# Antibody mutations against a bacterial DUF736 domain-containing protein

Target: MPVIGTFSAVNNGYAGIFHTLSTNAPIRFLANDRKETESAPDFRIVHGNTEIGAAWRKTRKGSEQTYLRVRIDDPSWPQPIWAILLEATEDDVVRLIWRRDKPEGA

Starting antibody, numbered sequentially along each chain: VH: EVQLVESGGGLVQPGGSLRLSCAASGFTLSKRFMTWVRQAPGKGLEWVSYISGRESYTYYADSVKGRFTISRDNSKNTLYLQMNSLRAEDTAVYYCARLNFGVDEDNIEVWGQGTLVTVSS VL: DIQMTQSPSSLSASVGDRVTITCQASQDINGVLNWYQQKPGKAPKLLIYDADNLDTGVPSRFSGSGSGTDFTFTISSLQPEDIATYYCQQFFVVPSTFGQGTKVEIK

Predicted starting complex, target first:
């Protein structure tokens, strides 16, 4: 599963580099202080001053460890990218991990 | 006090090698994105390479890709740039710098004083 | 890569003059533009980040403005210690790129 982003924790989220073969840019995860519903994202994801996605905190089944389910989209892309951000690590490195979704019926 | 101190520059023949070092103090190197930026004499600034906090990702400018390797030693809190197959166009002052990523900050705030590399026959 | 073009390449002005430097990006950089000062023989120093925010400890005579592709850096009243070369930098995408620099001298 490819690592497509590398981040550090900052005061209100995460900041670092989104890096795929075709895209290399600073992005950040900003805490969403104004959650109105339980389905609202826990983080907004920005590139420069433009919101490009959102993230939802999830807990691993049977554990207190958490991760983020991440959605990033760009108008030039055919569809959004879904990924996982591993929050709790032994070292302060926060990795964004992507894998291609399985096709239905494959 | 946050400081970056470069060393290892000098005169080298074309085709030679040098290893630059950057000693960091006042912060933990392994937790920060670090970069090398160079400046040829009388010219502007060029971003050479960066490394993520735990060496999980590296980037190189096309002009140095395959010849230069960025790395770090956590036990010494020191960043390195291994430069192989040096060319005349690699002649520059090399700056070690810390990338600053934050809420409104995508910049380079902490710079070393630089070390000169001269590639000449 | 995003190309950054500064204008002018050099200028001379008197102490107390207003100095203006422009920087143009080859595409929209969403305001992710920094300004650095480099004095002779020294490393660059960050002055302004994200187009218009003064870095801590930077004198208020320095300012920045602009959006999209067009950005301006201003010294409201030039001082002798402002003799330096000034660079803009985009960090909207990697690789980050710098303008070619503007050398500022005192008449």
């Amino acid at each position: 599963m490819p690592v497509i982003g590398t981040f550090s924790a900052v005061n209100n989220g995460y900041a670092g580099i989104f890096h795929t073969l075709s895209t290399n840019a600073p992005i950040r995860f900003l805490a969403n202080d104004r959650k109105e519903t339980e389905s609202a994202p826990d983080f907004r994801i920005v590139h420069g001053n433009t919101e490009i996605g959102a993230a939802w905190r999830k807990t691993r089944k049977g554990s207190e460890q958490t991760y983020l389910r991440v959605r990033i989209d760009d108008p030039s892309w055919p569809q959004p990218i879904w990924a996982i951000l591993l929050e709790a690590t032994e070292d302060d490195v926060v990795r964004l991990i992507w894998r291609r979704d399985k096709p239905e019926g494959a | 006090e946050v400081q970056l101190v470069e060393s290892g520059g000098g005169l080298v023949q074309p085709g030679g090698s040098l290893r630059l070092s950057c000693a960091a103090s006042g912060f933990t190197l392994s937790k920060r994105f670090m970069t090398w930026v160079r400046q040829a004499p009388g010219k502007g600034l060029e971003w050479v390479s960066y490394i993520s906090g735990r060496e999980s990702y590296t980037y190189y400018a096309d002009s140095v890709k395959g010849r230069f390797t960025i790395s770090r030693d956590n036990s010494k809190n020191t960043l390195y740039l291994q430069m192989n197959s040096l060319r005349a166009e690699d002649t520059a002052v090399y700056y070690c710098a810390r990338l600053n990523f934050g809420v409104d900050e995508d910049n380079i705030e902490v710079w070393g004083q630089g070390t000169l590399v001269t590639v000449s026959s | 890569d995003i190309q950054m073009t500064q204008s002018p390449s050099s200028l001379s002005a008197s102490v107390g003059d207003r100095v203006t430097i422009t920087c143009q990006a080859s595409q929209d950089i969403n305001g992710v533009l920094n300004w650095y000062q480099q004095k002779p023989g020294k490393a660059p120093k960050l002055l302004i980040y994200d187009a218009d925010n003064l870095d801590t400890g930077v004198p208020s005579r320095f300012s920045g403005s602009g959006s999209g592709t067009d950005f301006t850096f201003t010294i409201s009243s030039l001082q002798p210690e402002d003799i330096a070369t000034y660079y803009c930098q985009q960090f909207f995408v990697v690789p980050s790129t710098f303008g070619q620099g503007t050398k500022v001298e005192i008449k």

Every structure and effect below rests on computed assessments of the interface, not on measurements.

## Heavy F101R, light F92L and V94I

Problem: The starting antibody, the first parent, has no reliable pose, so its contacts are unknown. What follows from replacing two CDR3 aromatics and enlarging a valine?

Solution: The variant ranks worse and is dropped. Its pose is also uncertain, leaving no contacts to explain why.

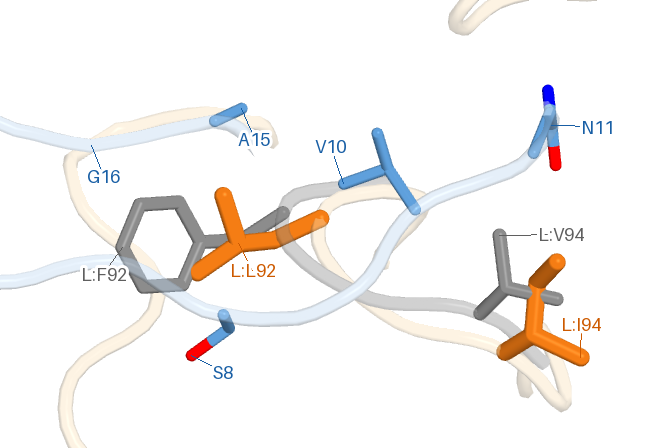
Light F92L and V94I, overlaid on the variant's pose near target Val10 and Ala15 (old side chains gray, new orange, target blue). Throughout, dashed lines are the polar contacts of just the one model drawn; the discussion ignores those that don't recur across predictions.

## Heavy D106G, light V93T

Problem: How does the unplaced parent respond to losing a charge and gaining a hydroxyl?

Solution: Predicted binding weakens, and the parent stays. Without a dependable pose, the cause is unclear.

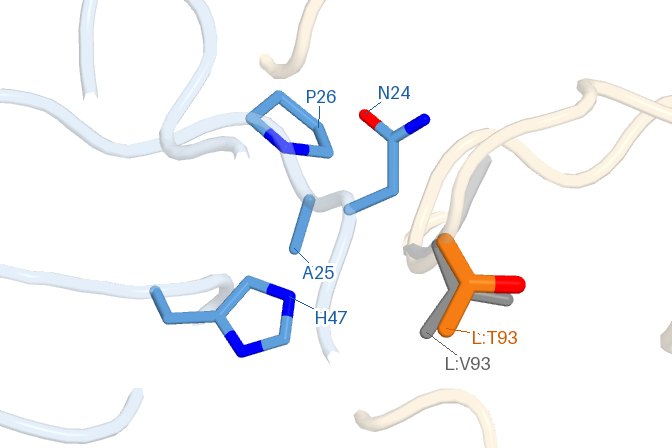
Light V93T with target Asn24, Pro26 and His47.

## Heavy F33I and Y57N, light D50S

Problem: These mutations remove two rings and a charge, all with unknown contacts. Do smaller residues suit?

Solution: This variant ranks worse too, with no settled pose to suggest a reason.

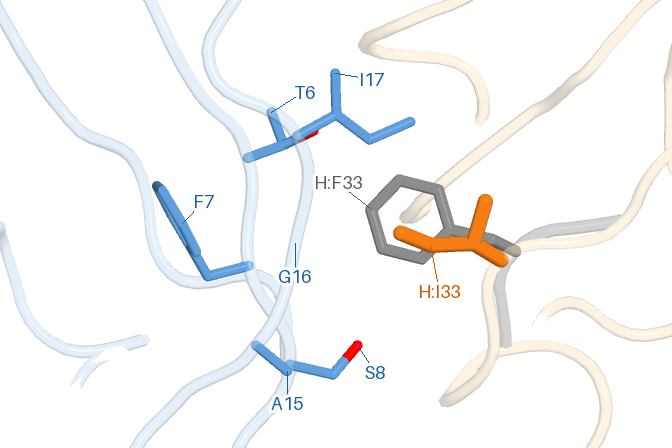
Heavy F33I with target Thr6 and Ile17.

## Heavy S52G, light N30W and F92S

Problem: Still without known contacts, what happens when two side chains shrink and another grows?

Solution: Binding is predicted to weaken. The placement remains doubtful, and the parent is kept.

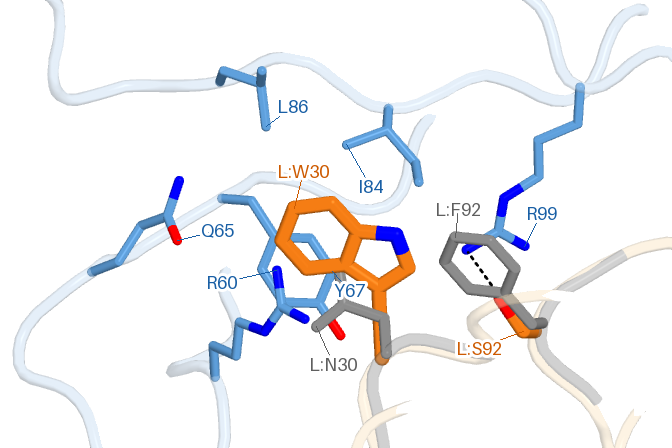
Light N30W and F92S, overlaid on the variant's pose near target Tyr67 and Ile84.

## Heavy Y57F

Problem: Heavy Tyr57, in CDR-H2, has no established partner. Does its hydroxyl matter?

Solution: The variant ranks better and becomes the parent. A credible pose emerges, with Phe57 against target Val3, Ile4, Gly5, Thr6 and His19. This partly nonpolar patch probably favors a ring with no hydroxyl to bury.

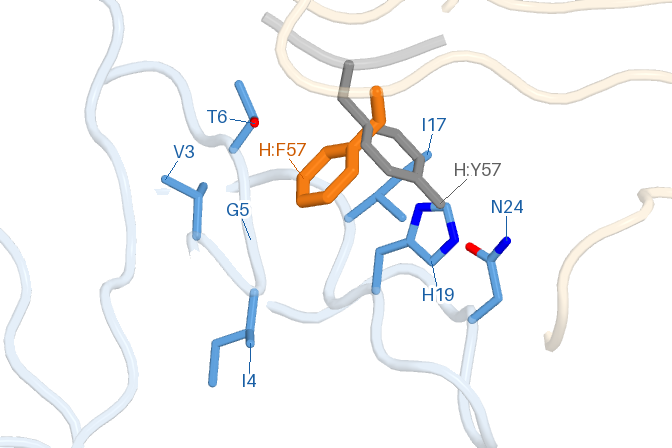
Heavy Y57F with target Val3, Thr6 and His19.

## Heavy S30H, Y50L and F101I

Problem: Heavy Ser30 has no stable contact. Tyr50 touches target Ile17 and hydrogen-bonds to Asn24, while heavy Phe101 covers target Ala15, Gly16, Ile17 and Pro26. Can aliphatic side chains replace these rings?

Solution: The variant ranks far worse and has no reliable pose. Losing broad ring surfaces and a hydrogen bond may be responsible, though no mutation is isolated.

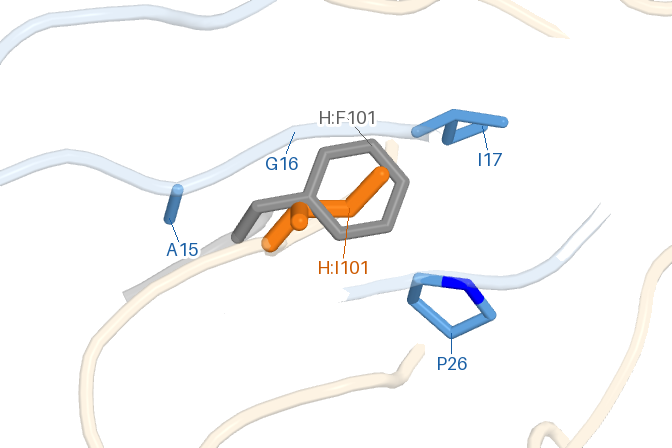
Heavy F101I with target Ala15, Ile17 and Pro26.

## Light V32L

Problem: Light Val32, in CDR-L1, only grazes target Gly48. What does an extra carbon do?

Solution: Predicted binding weakens sharply, and the pose becomes uncertain. So faint a contact explains little; leucine may crowd neighboring antibody loops.

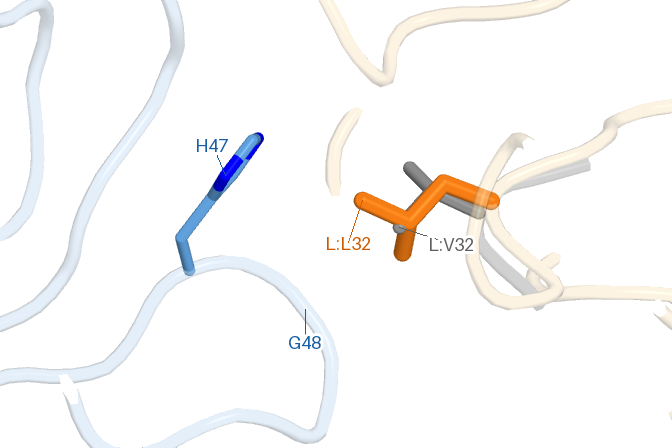
Light V32L with target His47 and Gly48.

## Heavy F33W and G102Y

Problem: Heavy Phe33 rests on target Thr6 and Ile17, and heavy Gly102 hydrogen-bonds through its backbone to target Arg28. How do larger residues fare?

Solution: They rank far worse together, without a trustworthy pose. Tryptophan may not fit, or CDR-H3 may need glycine's flexibility.

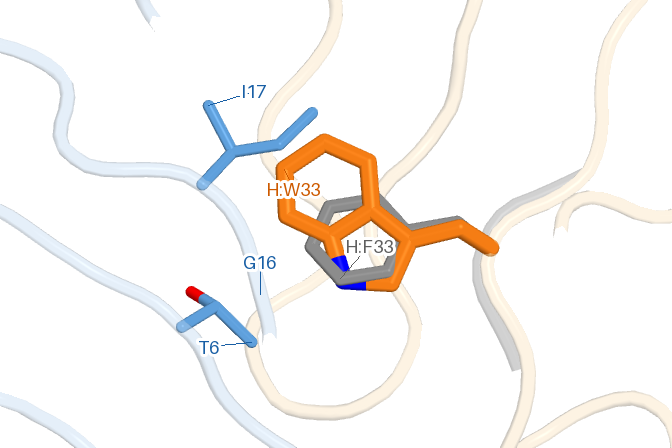
Heavy F33W, overlaid on the parent's pose near target Thr6 and Ile17.

## Heavy F57W and G102M

Problem: Heavy Phe57 lies along target Val3 to Thr6 and His19, and heavy Gly102 bonds to target Arg28. What do an indole and a flexible side chain bring?

Solution: Binding is predicted to weaken greatly, and the pose is lost. Both Gly102 replacements fit a need for glycine, but each comes with a tryptophan that could be the cause.

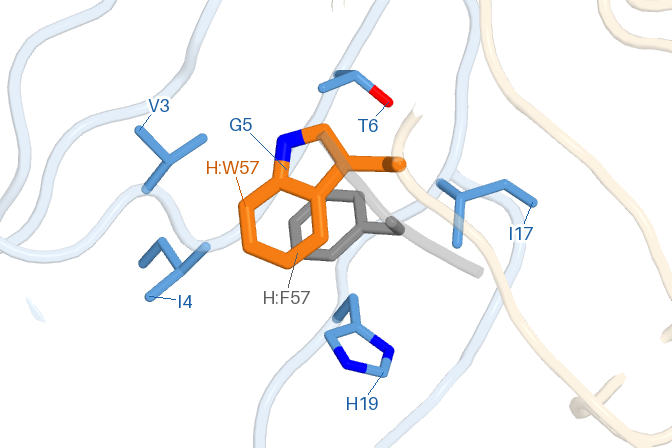
Heavy F57W with target Val3, Thr6 and His19.

## Heavy V103P, light F92Y

Problem: Heavy Val103 skims target Asn11, Arg28 and Leu30. Light Phe92 touches target His47, also through a backbone hydrogen bond. What do proline and tyrosine change?

Solution: The pair is predicted to strengthen binding and is carried forward. Heavy Pro103 meets target Val10 and forms a backbone hydrogen bond to Arg28. Light Tyr92 keeps target His47 and adds Gly48, although heavy Phe57 loses target Val3. A stiffer CDR-H3, wider packing, or both may help.

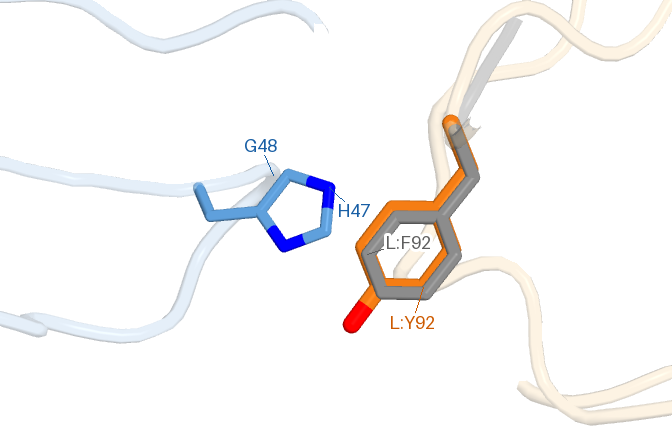
Light F92Y with target His47 and Gly48.

## Heavy R32S, light V32L and V93T

Problem: Heavy Arg32 has no lasting contact. Light Val32 brushes target Gly48, and light Val93 brushes target Asn24 to Pro26 and His47. How much do such peripheral positions matter?

Solution: The variant ranks far worse, and its placement is unreliable. Light V32L is the likeliest cause, having had this effect alone.

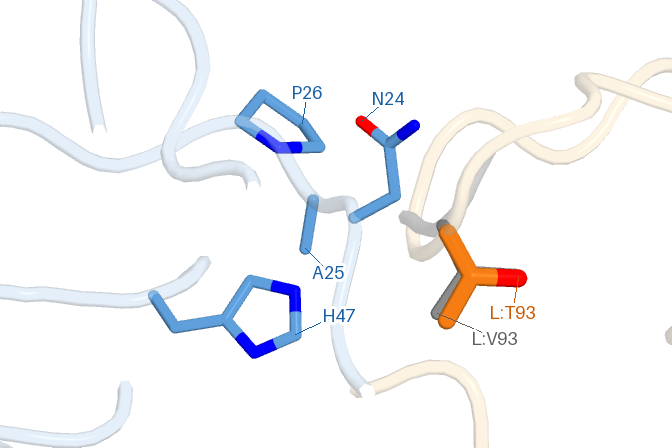
Light V93T with target Asn24, Pro26 and His47.

## Heavy R54G, light D55E and V93T

Problem: Heavy Arg54 forms a salt bridge with target Asp91 and touches target Val93. Light Asp55 has no steady partner, and light Val93 makes only glancing contacts. What is the net effect?

Solution: Predicted binding strengthens, giving a new parent. Heavy Gly54 only grazes target Val93 and Arg95, light Thr93 grazes target Asn24, and light Glu55 stays unengaged. Heavy Lys31 now reaches target Asp91, and heavy Phe57 regains target Val3. Glycine may let CDR-H2 settle, but the credit cannot be divided.

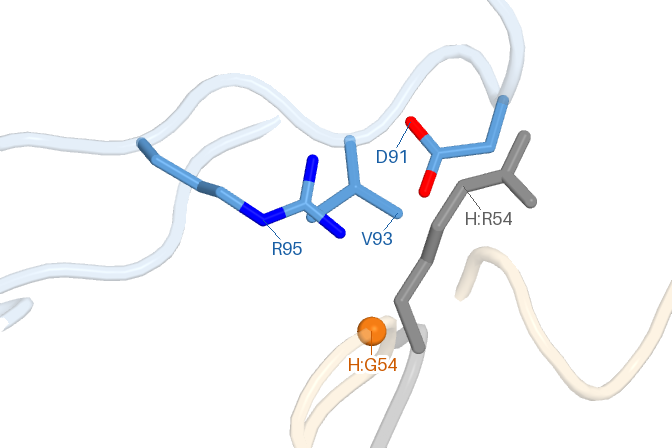
Heavy R54G with target Asp91, Val93 and Arg95.

## Heavy R32S and D104N

Problem: Heavy Arg32 lacks a steady contact, and heavy Asp104 just reaches target Arg28. What does removing both charges do?

Solution: This variant ranks better and takes over as parent. Ser32 and Asn104 behave like their predecessors, so contacts do not explain the gain.

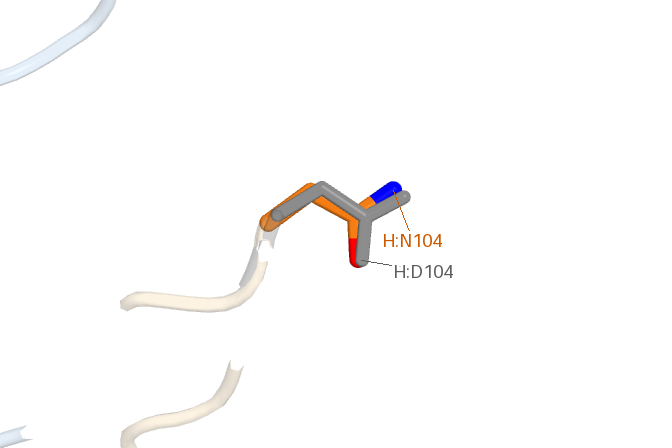
Heavy D104N, with no target residue close enough to draw.

## Heavy S52N

Problem: Heavy Ser52, in CDR-H2, sits against target Thr6. How does an amide compare?

Solution: It ranks far worse and is dropped. Asn52 gains a hydrogen bond to target Thr6, and heavy Phe33 reaches target Gly16, but heavy Tyr50 stops packing against target Asn24. The extra bulk probably shifts the neighboring rings at a cost the new bond cannot repay.

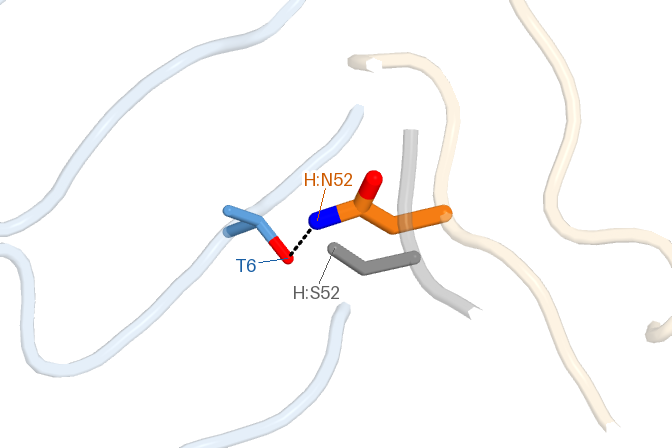
Heavy S52N with target Thr6.

## Heavy F33R and E55D

Problem: Heavy Phe33 contacts target Thr6 and Ile17, while heavy Glu55 packs and forms a salt bridge with target Arg95. What follows from a new charge and a shorter acid?

Solution: Predicted binding weakens markedly, leaving no firm pose. Arginine likely suits the nonpolar Ile17 poorly, and aspartate may fall short of Arg95.

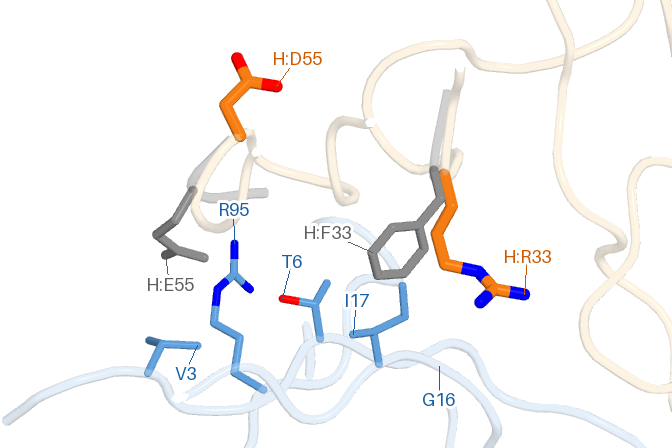
Heavy F33R and E55D, overlaid on the parent's pose near target Ile17 and Arg95.

## Heavy Y50R, light N30S and T93V

Problem: Heavy Tyr50 touches target Ile17 and bonds to Asn24. Light Asn30 packs against target Gly48 and Asn49 and hydrogen-bonds to Asn49 and Thr50. Light Thr93 skims target Asn24 and Ala25. How do the replacements fare?

Solution: The combination ranks far worse, with no dependable pose. Losing the ring or the amide's hydrogen bonds could each account for it.

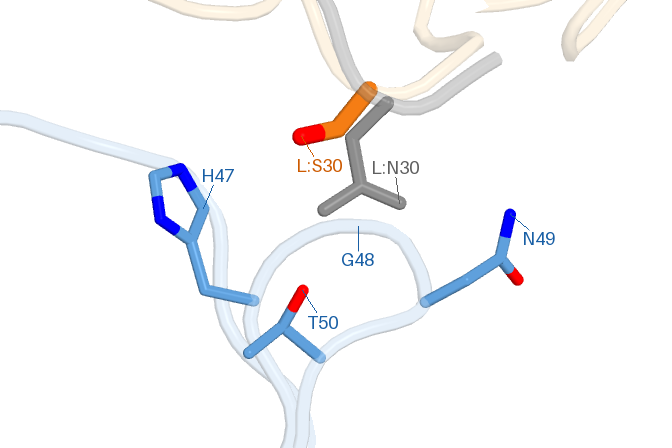
Light N30S, overlaid on the parent's pose near target Asn49 and Thr50.

## Heavy S52L, G54R and D106Y

Problem: Heavy Ser52 touches target Thr6, and heavy Gly54 grazes target Val93 and Arg95. Heavy Asp106 meets target Pro26 and forms a salt bridge with Arg28. What does added bulk do?

Solution: Binding is predicted to weaken greatly, so the parent stays. Heavy Leu52 keeps target Thr6, and heavy Arg54 touches target Asp91. Heavy Tyr106 trades the salt bridge for packing on target Ala15, Pro26 and Arg28 and hydrogen bonds to the Gly16 and Ile27 backbone. Light Asn30 gains a bond to target His47. However, heavy Tyr50 loses target Asn24, and heavy Glu55 no longer packs against target Arg95. As with S52N, crowding at position 52 may contribute.

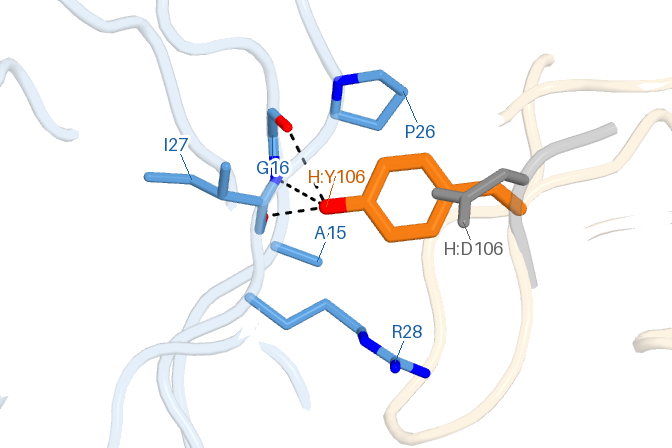
Heavy D106Y with target Gly16, Pro26 and Arg28.

## The resulting antibody

The best design carries heavy R32S, R54G, Y57F, V103P and D104N with light D55E, F92Y and V93T. It ranks far better than the start, and its modelled interface is confident.

Sequence: VH: EVQLVESGGGLVQPGGSLRLSCAASGFTLSKSFMTWVRQAPGKGLEWVSYISGGESFTYYADSVKGRFTISRDNSKNTLYLQMNSLRAEDTAVYYCARLNFGPNEDNIEVWGQGTLVTVSS VL: DIQMTQSPSSLSASVGDRVTITCQASQDINGVLNWYQQKPGKAPKLLIYDADNLETGVPSRFSGSGSGTDFTFTISSLQPEDIATYYCQQFYTVPSTFGQGTKVEIK

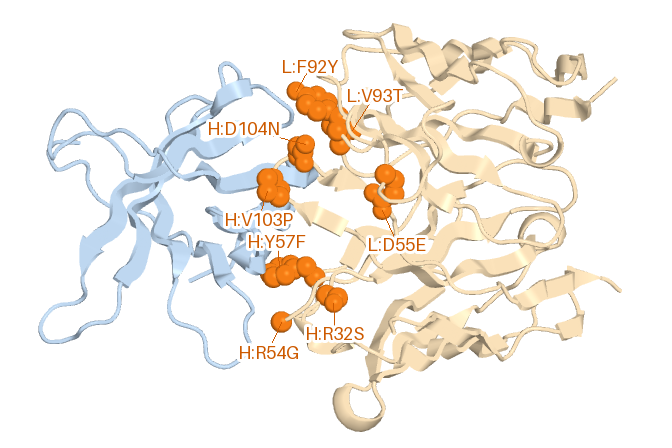
The whole complex, with the target pale blue, the antibody pale orange and mutated side chains as orange spheres.

## What this target wants

The predictions favor aromatic rings across the target's strands: heavy Phe57 on Val3 and His19, Phe33 on Thr6 and Ile17, Tyr50 on Ile17 and Asn24, and Phe101 from Ala15 to Ile17 and on Pro26. Light Phe91 also covers Pro26.

Polar contacts surround these rings. Target Arg28 takes backbone hydrogen bonds from heavy Gly102, Pro103 and Glu105, plus a salt bridge from Asp106. Heavy Glu55 and Lys31 pair with target Arg95 and Asp92. Light Asn30 and Tyr92 hold the target's His47 to Thr50 stretch, and light Val94 bonds to the target Asn24 backbone.

The clearest predicted lessons, from single mutations, are to prefer phenylalanine over tyrosine at heavy 57 and to avoid enlarging heavy Ser52 or light Val32. Combined mutations suggest, less firmly, keeping heavy Gly102 and avoiding charged replacements for the rings.